# Designing a minibinder for ribosomal protein uL6

An arginine stands at one edge of a largely helical site on large ribosomal subunit protein uL6 from Arthrobacter sp., the target of this 63-residue minibinder. None of these designs has been made or tested; all structures and binding effects are predictions.

Target sequence: MSRIGRLPITVPAGVEVKVDGSVVSVKGSKGELSHTVASPIEVSLEDGTLTVARPNDERASRSLHGLTRTLIANMIQGVTAGYEKKLEIVGTGYRVQAKGSDLEFALGYSHPVNVSAPNGITFAVETPTKLSVSGISKQQVGEVAANIRKLRKPDPYKGKGIRYAGEVIRRKVGKAGK

Starting binder: DEEEEIIEAILAIVQQMYRFYRKMYGDDADDEEFFERLRERYFAEQDDAEFFQELYRRFRARQ

Computed backbone of the complex, before any changes:
């Protein structure tokens, strides 16, 4: 029997957890997040250990229990280590550079494209074609990364544009049949 | 009944995750891949294939 859904969540040093009814709040070095736990799953905190309990071992209860435990674990990771989404730029002349805490992109338009970092988000430029979006909210990091990708979506013929690191771009055969 | 209520709670959470997934991938989204990765990441202890087929069916009907 797998124990992933039954294992307690050890609260790391430096993380404060509060359970108020069905609301679980976590606060760490990087910030604070919360989640409202769906009935009938229950959460309790005891001696630095967060326990997620289910009412029975029926299949639906096991599924909601595992989902809930993982969501809470994700919050703890967010406020301690954080989340990061890496992006890559493909195309001759396409590039990004840091502009203070913001980004400036050259993407083949007649003008540069500037992106400001919203609260809770940090940009990093590793190379002129590799950047990252970091933050404590997995959701916010994903949203900001998606908005950046939309600045120049990958071209289906040559794959030029902004993609997620490791993203597979299905290319169309363009010129070979002419 | 209690199982039905729990399934609805699961689907509500899954629907929120799916909206983020679609926002991230747009036309590149693959619903089957999304659900298989969801199963792997969040439901590791659940190995009832019929249950996940039913969850997927209900998820699809809500789209």
């Amino acid at each position: 029997m797998s124990r992933i859904g039954r294992l307690p969540i050890t609260v790391p040093a430096g993380v404060e957890v509060k359970v108020d009814g069905s609301v679980v709040s976590v606060k760490g070095s990087k910030g604070e997040l919360s989640h409202t736990v769906a009935s009938p799953i229950e959460v309790s905190l005891e001696d630095g250990t967060l326990t997620v309990a289910r009412p029975n071992d029926e299949r639906a209860s096991r599924s909601l229990h595992g989902l809930t435990r993982t969501l809470i674990a994700n919050m703890i990771q967010g406020v301690t280590a954080g989340y990061e989404k890496k992006l890559e730029i493909v195309g001759t002349g396409y590039r990004v550079q840091a502009k203070g805490s913001d980004l400036e992109f050259a993407l083949g338009y007649s003008h540069p494209v500037n992106v400001s970092a919203p609260n809770g988000i940090t940009f990093a430029v590793e190379t002129p074609t590799k950047l990252s979006v970091s933050g404590i909210s997995k959701q916010q990091v994903g949203e900001v990364a998606a908005n950046i990708r939309k600045l120049r979506k990958p071209d289906p013929y040559k794959g030029k544009g902004i993609r997620y690191a490791g993203e597979v771009i299905r290319r169309k055969v363009g010129k070979a049949g002419k | 009944d209690e199982e039905e209520e729990i399934i609805e709670a699961i689907l509500a959470i899954v629907q929120q995750m799916y909206r983020f997934y679609r926002k991230m991938y747009g036309d590149d989204a693959d619903d089957e891949e999304f659900f298989e990765r969801l199963r792997e990441r969040y439901f590791a202890e659940q190995d009832d294939a019929e249950f996940f087929q039913e969850l997927y069916r209900r998820f699809r009907a809500r789209q």

At the start, the binder's Glu3 and Asp48 form salt bridges with that arginine, the target's Arg59, while its first helix lies along target Leu64, Leu67 and Leu71. Each round mutates the best design so far and is judged against it.

## Glu45Gln/Phe51Pro/Phe52Leu

In the binder's third helix, Phe51 rests against target Arg59, Ala60 and Ser63, and Phe52 grazes Ser63; loop residue Glu45 has no lasting contact. If these mutations go ahead, the starting design is predicted to remain by far the better binder. Pro51 keeps only Arg59, Leu52 loses contact and Gln45 brushes target Arg62. Proline may also distort the helix.

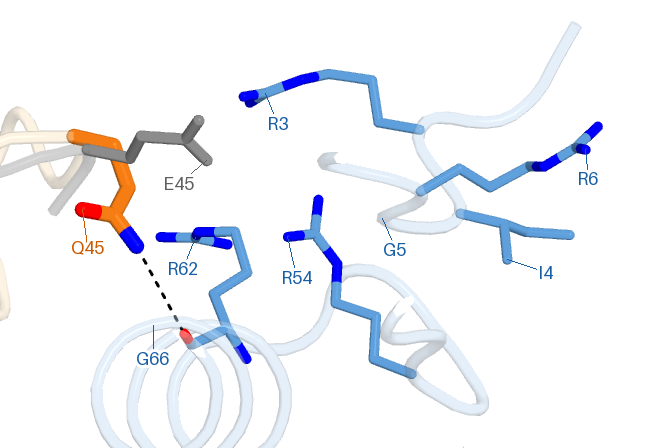
Glu45Gln near target Arg62 and Gly66, with the old side chain gray, the new one orange and target residues blue. The close-ups each come from a single predicted structure, whose polar contacts are dashed; the text follows the consensus of the predictions, so the two can differ.

## Glu3Asp/Ile10Val/Ile13Val

In the binder's first helix, Glu3 pairs with target Arg59, Ile10 covers Ser63 and Leu64, and Ile13 meets Leu67. Shorten all three and you get a steep decline in predicted binding. The salt bridge disappears and Val10 loses Ser63. Both valines still reach their target leucines, but probably fill the hydrophobic surface less well.

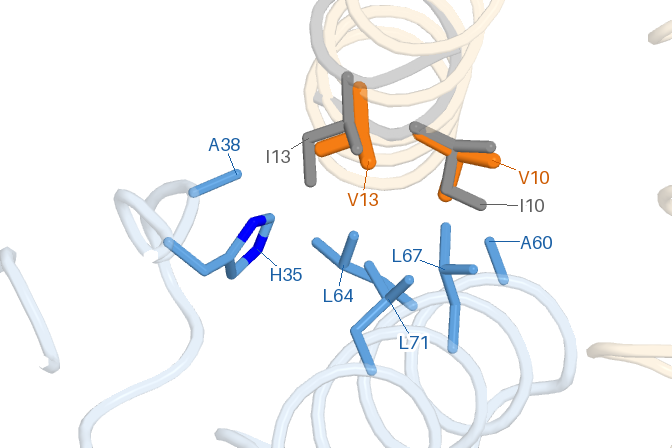
Ile10Val and Ile13Val near target Leu64 and Leu67.

## Glu45Gln/Asp48Lys/Phe52His

Of these binder residues, only Asp48 is firmly engaged, pairing with target Arg59. The set appears strongly unfavorable to predicted binding. None of the replacements holds a contact, and a positive lysine near that arginine is the likeliest problem.

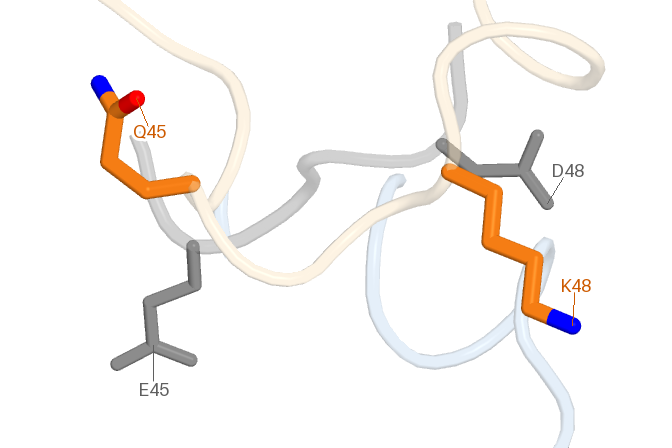
Glu45Gln and Asp48Lys, with no target residue close enough to draw.

## Glu3Asp/Tyr42His

Binder Tyr42, in the second helix, spans target Leu67, Thr70 and Leu71, while Glu3 pairs with Arg59. With both altered, the modelled grip loosens. The binder shifts, Asp3 loses the salt bridge and His42 misses Leu71. A smaller, more polar ring may suit these leucines poorly.

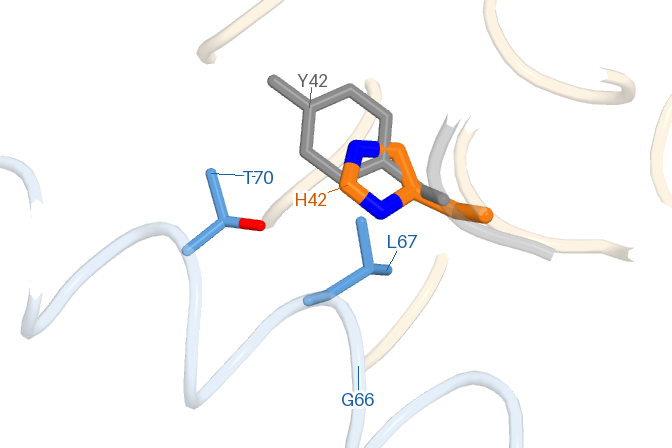
Tyr42His beside target Leu67 and Thr70.

## Phe20Glu/Glu50Asp

Binder Phe20, in the first helix, only skims target Gln139, and Glu50, in the third, has no stable partner. The mutated binder is predicted to bind more tightly and becomes the best design so far. Neither new residue engages the target, but binder Arg41 and Tyr42 gain hydrogen bonds to Gln139, suggesting an indirect benefit.

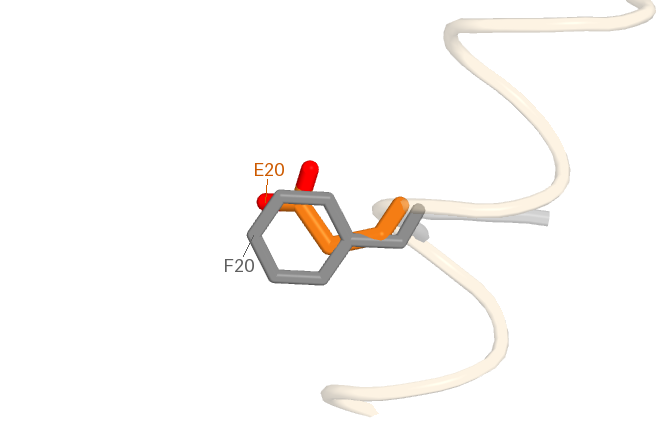
Phe20Glu, with no target residue within drawing range.

## Asp30Asn/Asp48Ser

The binder's Asp30, in a loop, brushes target Lys150, and its Asp48 pairs with Arg59. If both acids go, the best design so far is expected to remain the better binder. Both contacts vanish, as do the new bonds to target Gln139. Removing negative charge beside basic residues plausibly contributes.

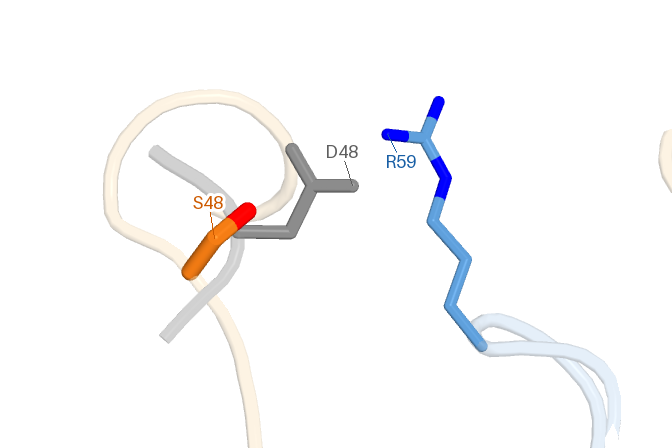
Asp48Ser near target Arg59.

## Met17Phe/Arg19Ala/Glu33Gly

In the binder's first helix, Met17 touches target Leu71 and Arg19 has no partner; in the second, Glu33 bridges target Lys150 and Lys153. Introduce these mutations and predicted binding improves, so all three carry forward. Phe17 reaches both Leu71 and target Gln139, while Ala19 and Gly33 make no contact. The broader ring may outweigh the salt bridges lost at binder positions 33 and 3, though its effect is not isolated.

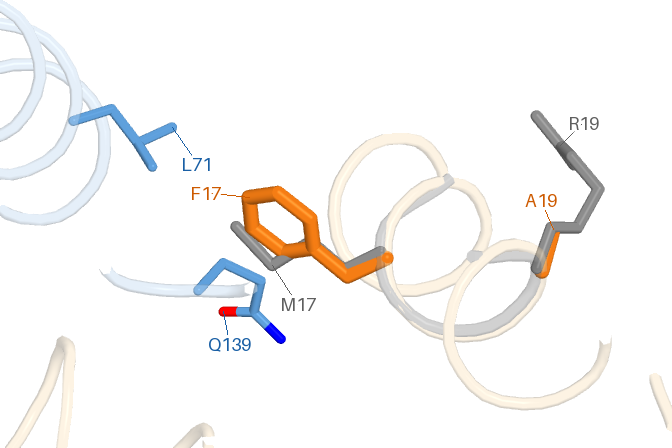
Met17Phe and Arg19Ala, with target Leu71 and Gln139.

## Tyr25Lys/Arg37Glu/Arg41Lys

Binder Arg37 and Arg41, in the second helix, form salt bridges with target Glu143, and Arg41 also hydrogen-bonds to Gln139. Binder Tyr25, in the first, bonds to Glu143's backbone and lies against target Asn147. These mutations look highly unfavorable to computed binding. All those contacts disappear, leaving Lys41 grazing target Thr70. Glu143 probably repels the new glutamate.

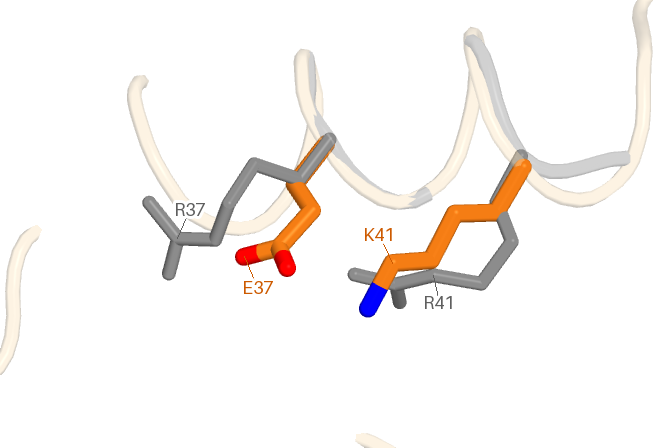
Arg37Glu and Arg41Lys, with no target residue near enough to show.

## Ala9Glu/Phe34Tyr/Phe51Leu

Binder Ala9 skims target Ala38, Ser39 and Leu64; Phe34 leans on Glu143; and Phe51 covers Arg59, Ala60 and Ser63. With these three altered, the predicted grip stays about the same, and the mutations are set aside. Glu9 meets Ala38, Tyr34 retains Glu143 and Leu51 keeps only Arg59. New salt bridges to target Arg59 and Arg62 may offset lost packing.

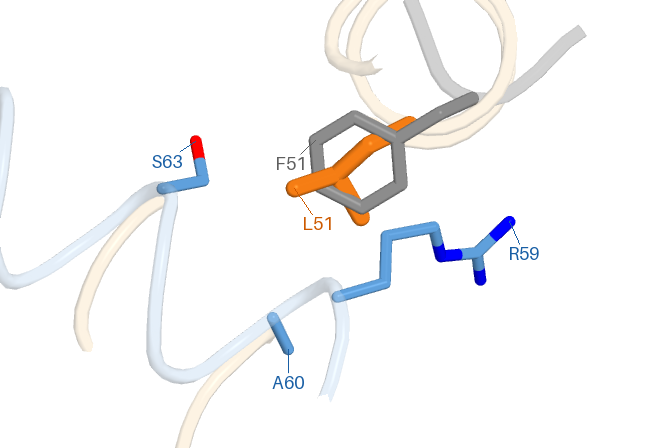
Phe51Leu beside target Arg59, Ala60 and Ser63.

## Met24Ser/Asp30Asn

Both binder residues make only glancing contact, Met24 with target Pro118, Glu143 and Val144, and Asp30 with Lys150. The resulting binder is predicted to be much looser. Ser24 still grazes Pro118, Asn30 still grazes Lys150, and binder Tyr42 loses its bond to target Gln139. Such small changes do not readily explain the size of the drop.

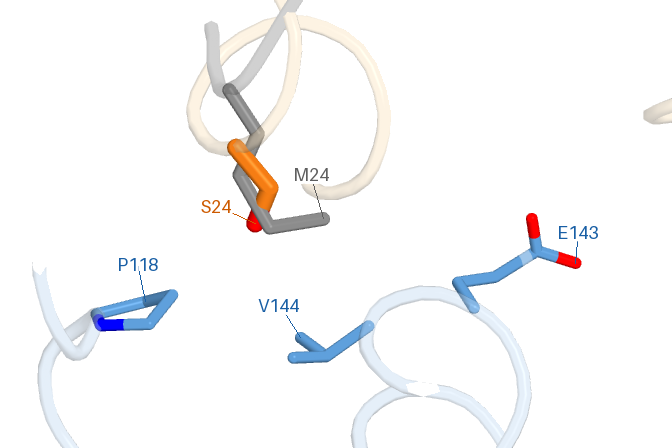
Met24Ser near target Pro118, Glu143 and Val144.

## Tyr42Phe/Ala44Pro/Phe51Leu

Binder Tyr42 now hydrogen-bonds to target Gln139 besides covering Leu67, Thr70 and Leu71. Loop residue Ala44 has no partner, and Phe51 covers target Arg59, Ala60 and Ser63. If these mutations go ahead, the best design so far keeps its predicted lead. Phe42 retains the leucines but loses Thr70 and the hydrogen bond, Pro44 touches nothing, and Leu51 holds only Arg59. Since an earlier design tolerated Leu51, suspicion falls on the missing hydroxyl or the proline.

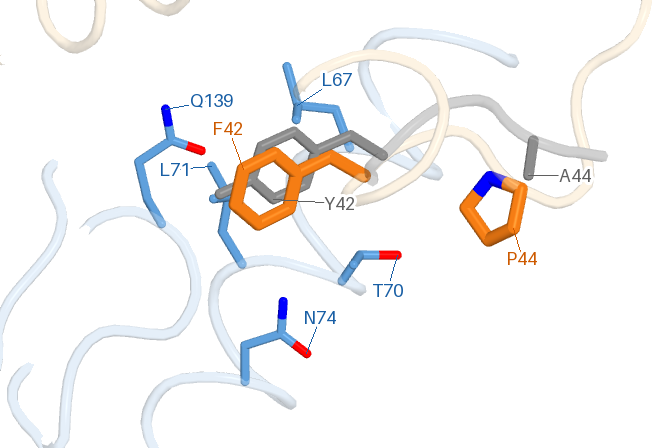
Tyr42Phe and Ala44Pro, with target Leu67, Thr70, Leu71 and Gln139.

## Glu2Leu/Glu3Met/Arg37Lys

Near the binder's N-terminus, Glu2 brushes target Pro40 and Pro55, and Glu3 brushes Ala60. Binder Arg37 pairs with target Glu143 and rests on Ala146. Introduce the trio and predicted binding falls sharply. Leu2 settles against both prolines and Met3 still skims Ala60, but Lys37 loses its partners. Positive charge alone seems insufficient without arginine's reach and branched tip.

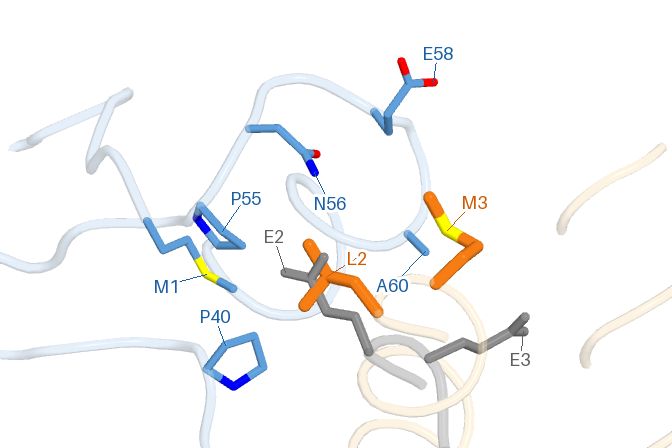
Glu2Leu and Glu3Met near target Pro40, Pro55 and Ala60.

## Arg22Lys/Gln46Pro/Phe51Leu

Binder Gln46, early in the third helix, hydrogen-bonds to target Ser63; Phe51 covers Arg59, Ala60 and Ser63; and Arg22 has no partner. This combination appears favorable to predicted binding and carries forward. Lys22 and Pro46 make no contact and Leu51 only light ones, but binder Asp47 now pairs with target Arg62, and Asp48 bonds to Ser63. Proline, often comfortable at the start of a helix, may position these aspartates.

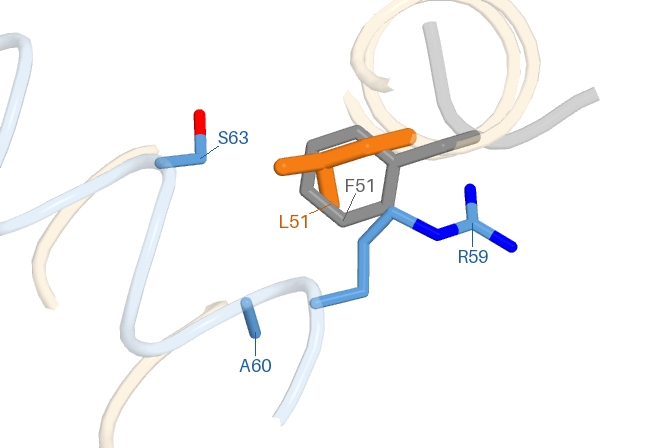
Phe51Leu with target Arg59, Ala60 and Ser63.

## Asp1Pro/Lys23Gly/Tyr25His

Binder Tyr25 lies against target Asn147, while Asp1 and Lys23 have no lasting contacts. These alterations leave the modelled grip roughly unchanged and are not kept. His25 adds a hydrogen bond to Asn147, Pro1 meets target Pro40 and Pro55, and Gly23 touches nothing. Glycine's tendency to weaken helices may cancel those gains.

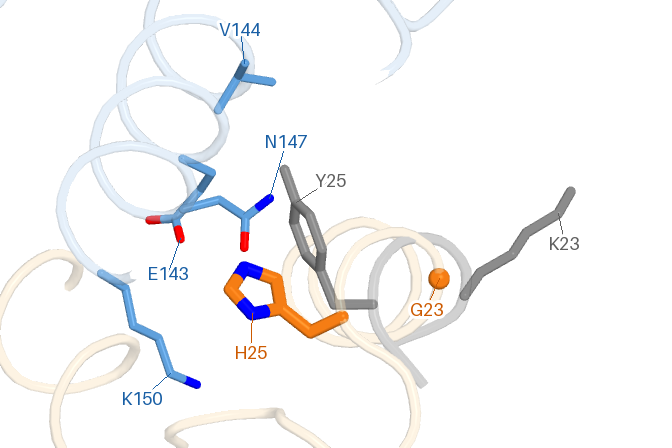
Tyr25His and Lys23Gly, with target Glu143 and Asn147.

## Tyr25Leu/Phe34Leu/Arg41Lys

Binder Tyr25 meets target Asn147, Phe34 leans on Glu143, and Arg41 engages Gln139, Gly142 and Glu143. The mutated binder is expected to be far looser. Leu25 retains Asn147, but Leu34 loses contact and Lys41 trades arginine's partners for a like charge, target Lys138. Lysine again seems unable to reproduce arginine's bonds.

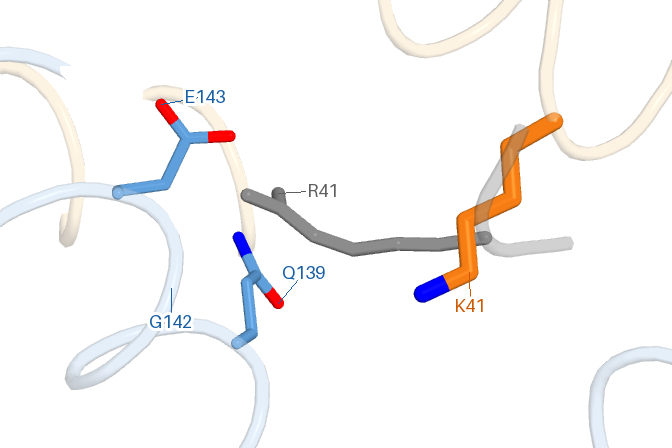
Arg41Lys near target Gln139, Gly142 and Glu143.

## Asp28Gly/Arg41Tyr/Phe43Glu

In the binder's loops, Asp28 makes a backbone hydrogen bond to target Lys150, and Phe43 skims Ser63 and Leu67. Binder Arg41 engages target Gln139, Gly142 and Glu143. If these mutations go ahead, the best design so far stays well ahead in predicted binding. Gly28 loses the bond and Glu43 merely grazes target Thr70. Tyr41 makes backbone-mediated hydrogen bonds with target Lys138, Gly142 and Glu143, but these probably cannot replace the salt bridge.

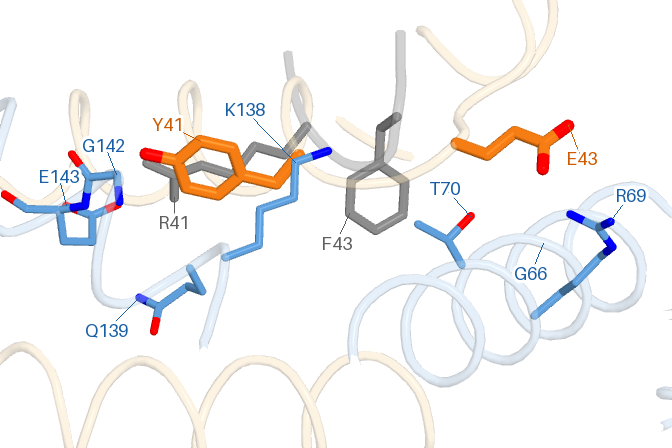
Arg41Tyr and Phe43Glu, with target Thr70, Lys138, Gln139, Gly142 and Glu143.

## What the target wants

The best design overall carries Met17Phe/Arg19Ala/Phe20Glu/Arg22Lys/Glu33Gly/Gln46Pro/Glu50Asp/Phe51Leu. Its interface is confidently modelled, and it is predicted to bind far better than the start.

Final binder: DEEEEIIEAILAIVQQFYAEYKKMYGDDADDEGFFERLRERYFAEPDDADLFQELYRRFRARQ

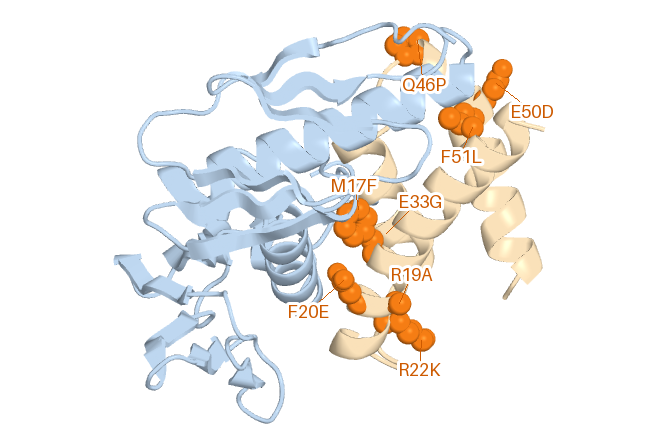
The final complex, with the target pale blue, the binder pale orange and side chains that differ from the start as orange spheres.

The predictions favor substantial hydrophobic side chains at binder positions 6, 10, 13 and 17, covering target Pro40, Leu64, Leu67 and Leu71. Tyrosine suits binder position 42, where it both covers leucines and bonds to target Gln139. Around target Glu143, they favor arginines at binder positions 37 and 41 and an aromatic ring at 34. Another ring at binder position 25 suits target Asn147, and aspartates at 47 and 48 suit target Arg62 and Ser63.

Because mutations came in groups, individual blame is uncertain. Still, the predictions argue against replacing either interface arginine, even with lysine, shortening the first helix's isoleucines or Met24, removing the binder's acids at 30 and 48, or placing proline at 51.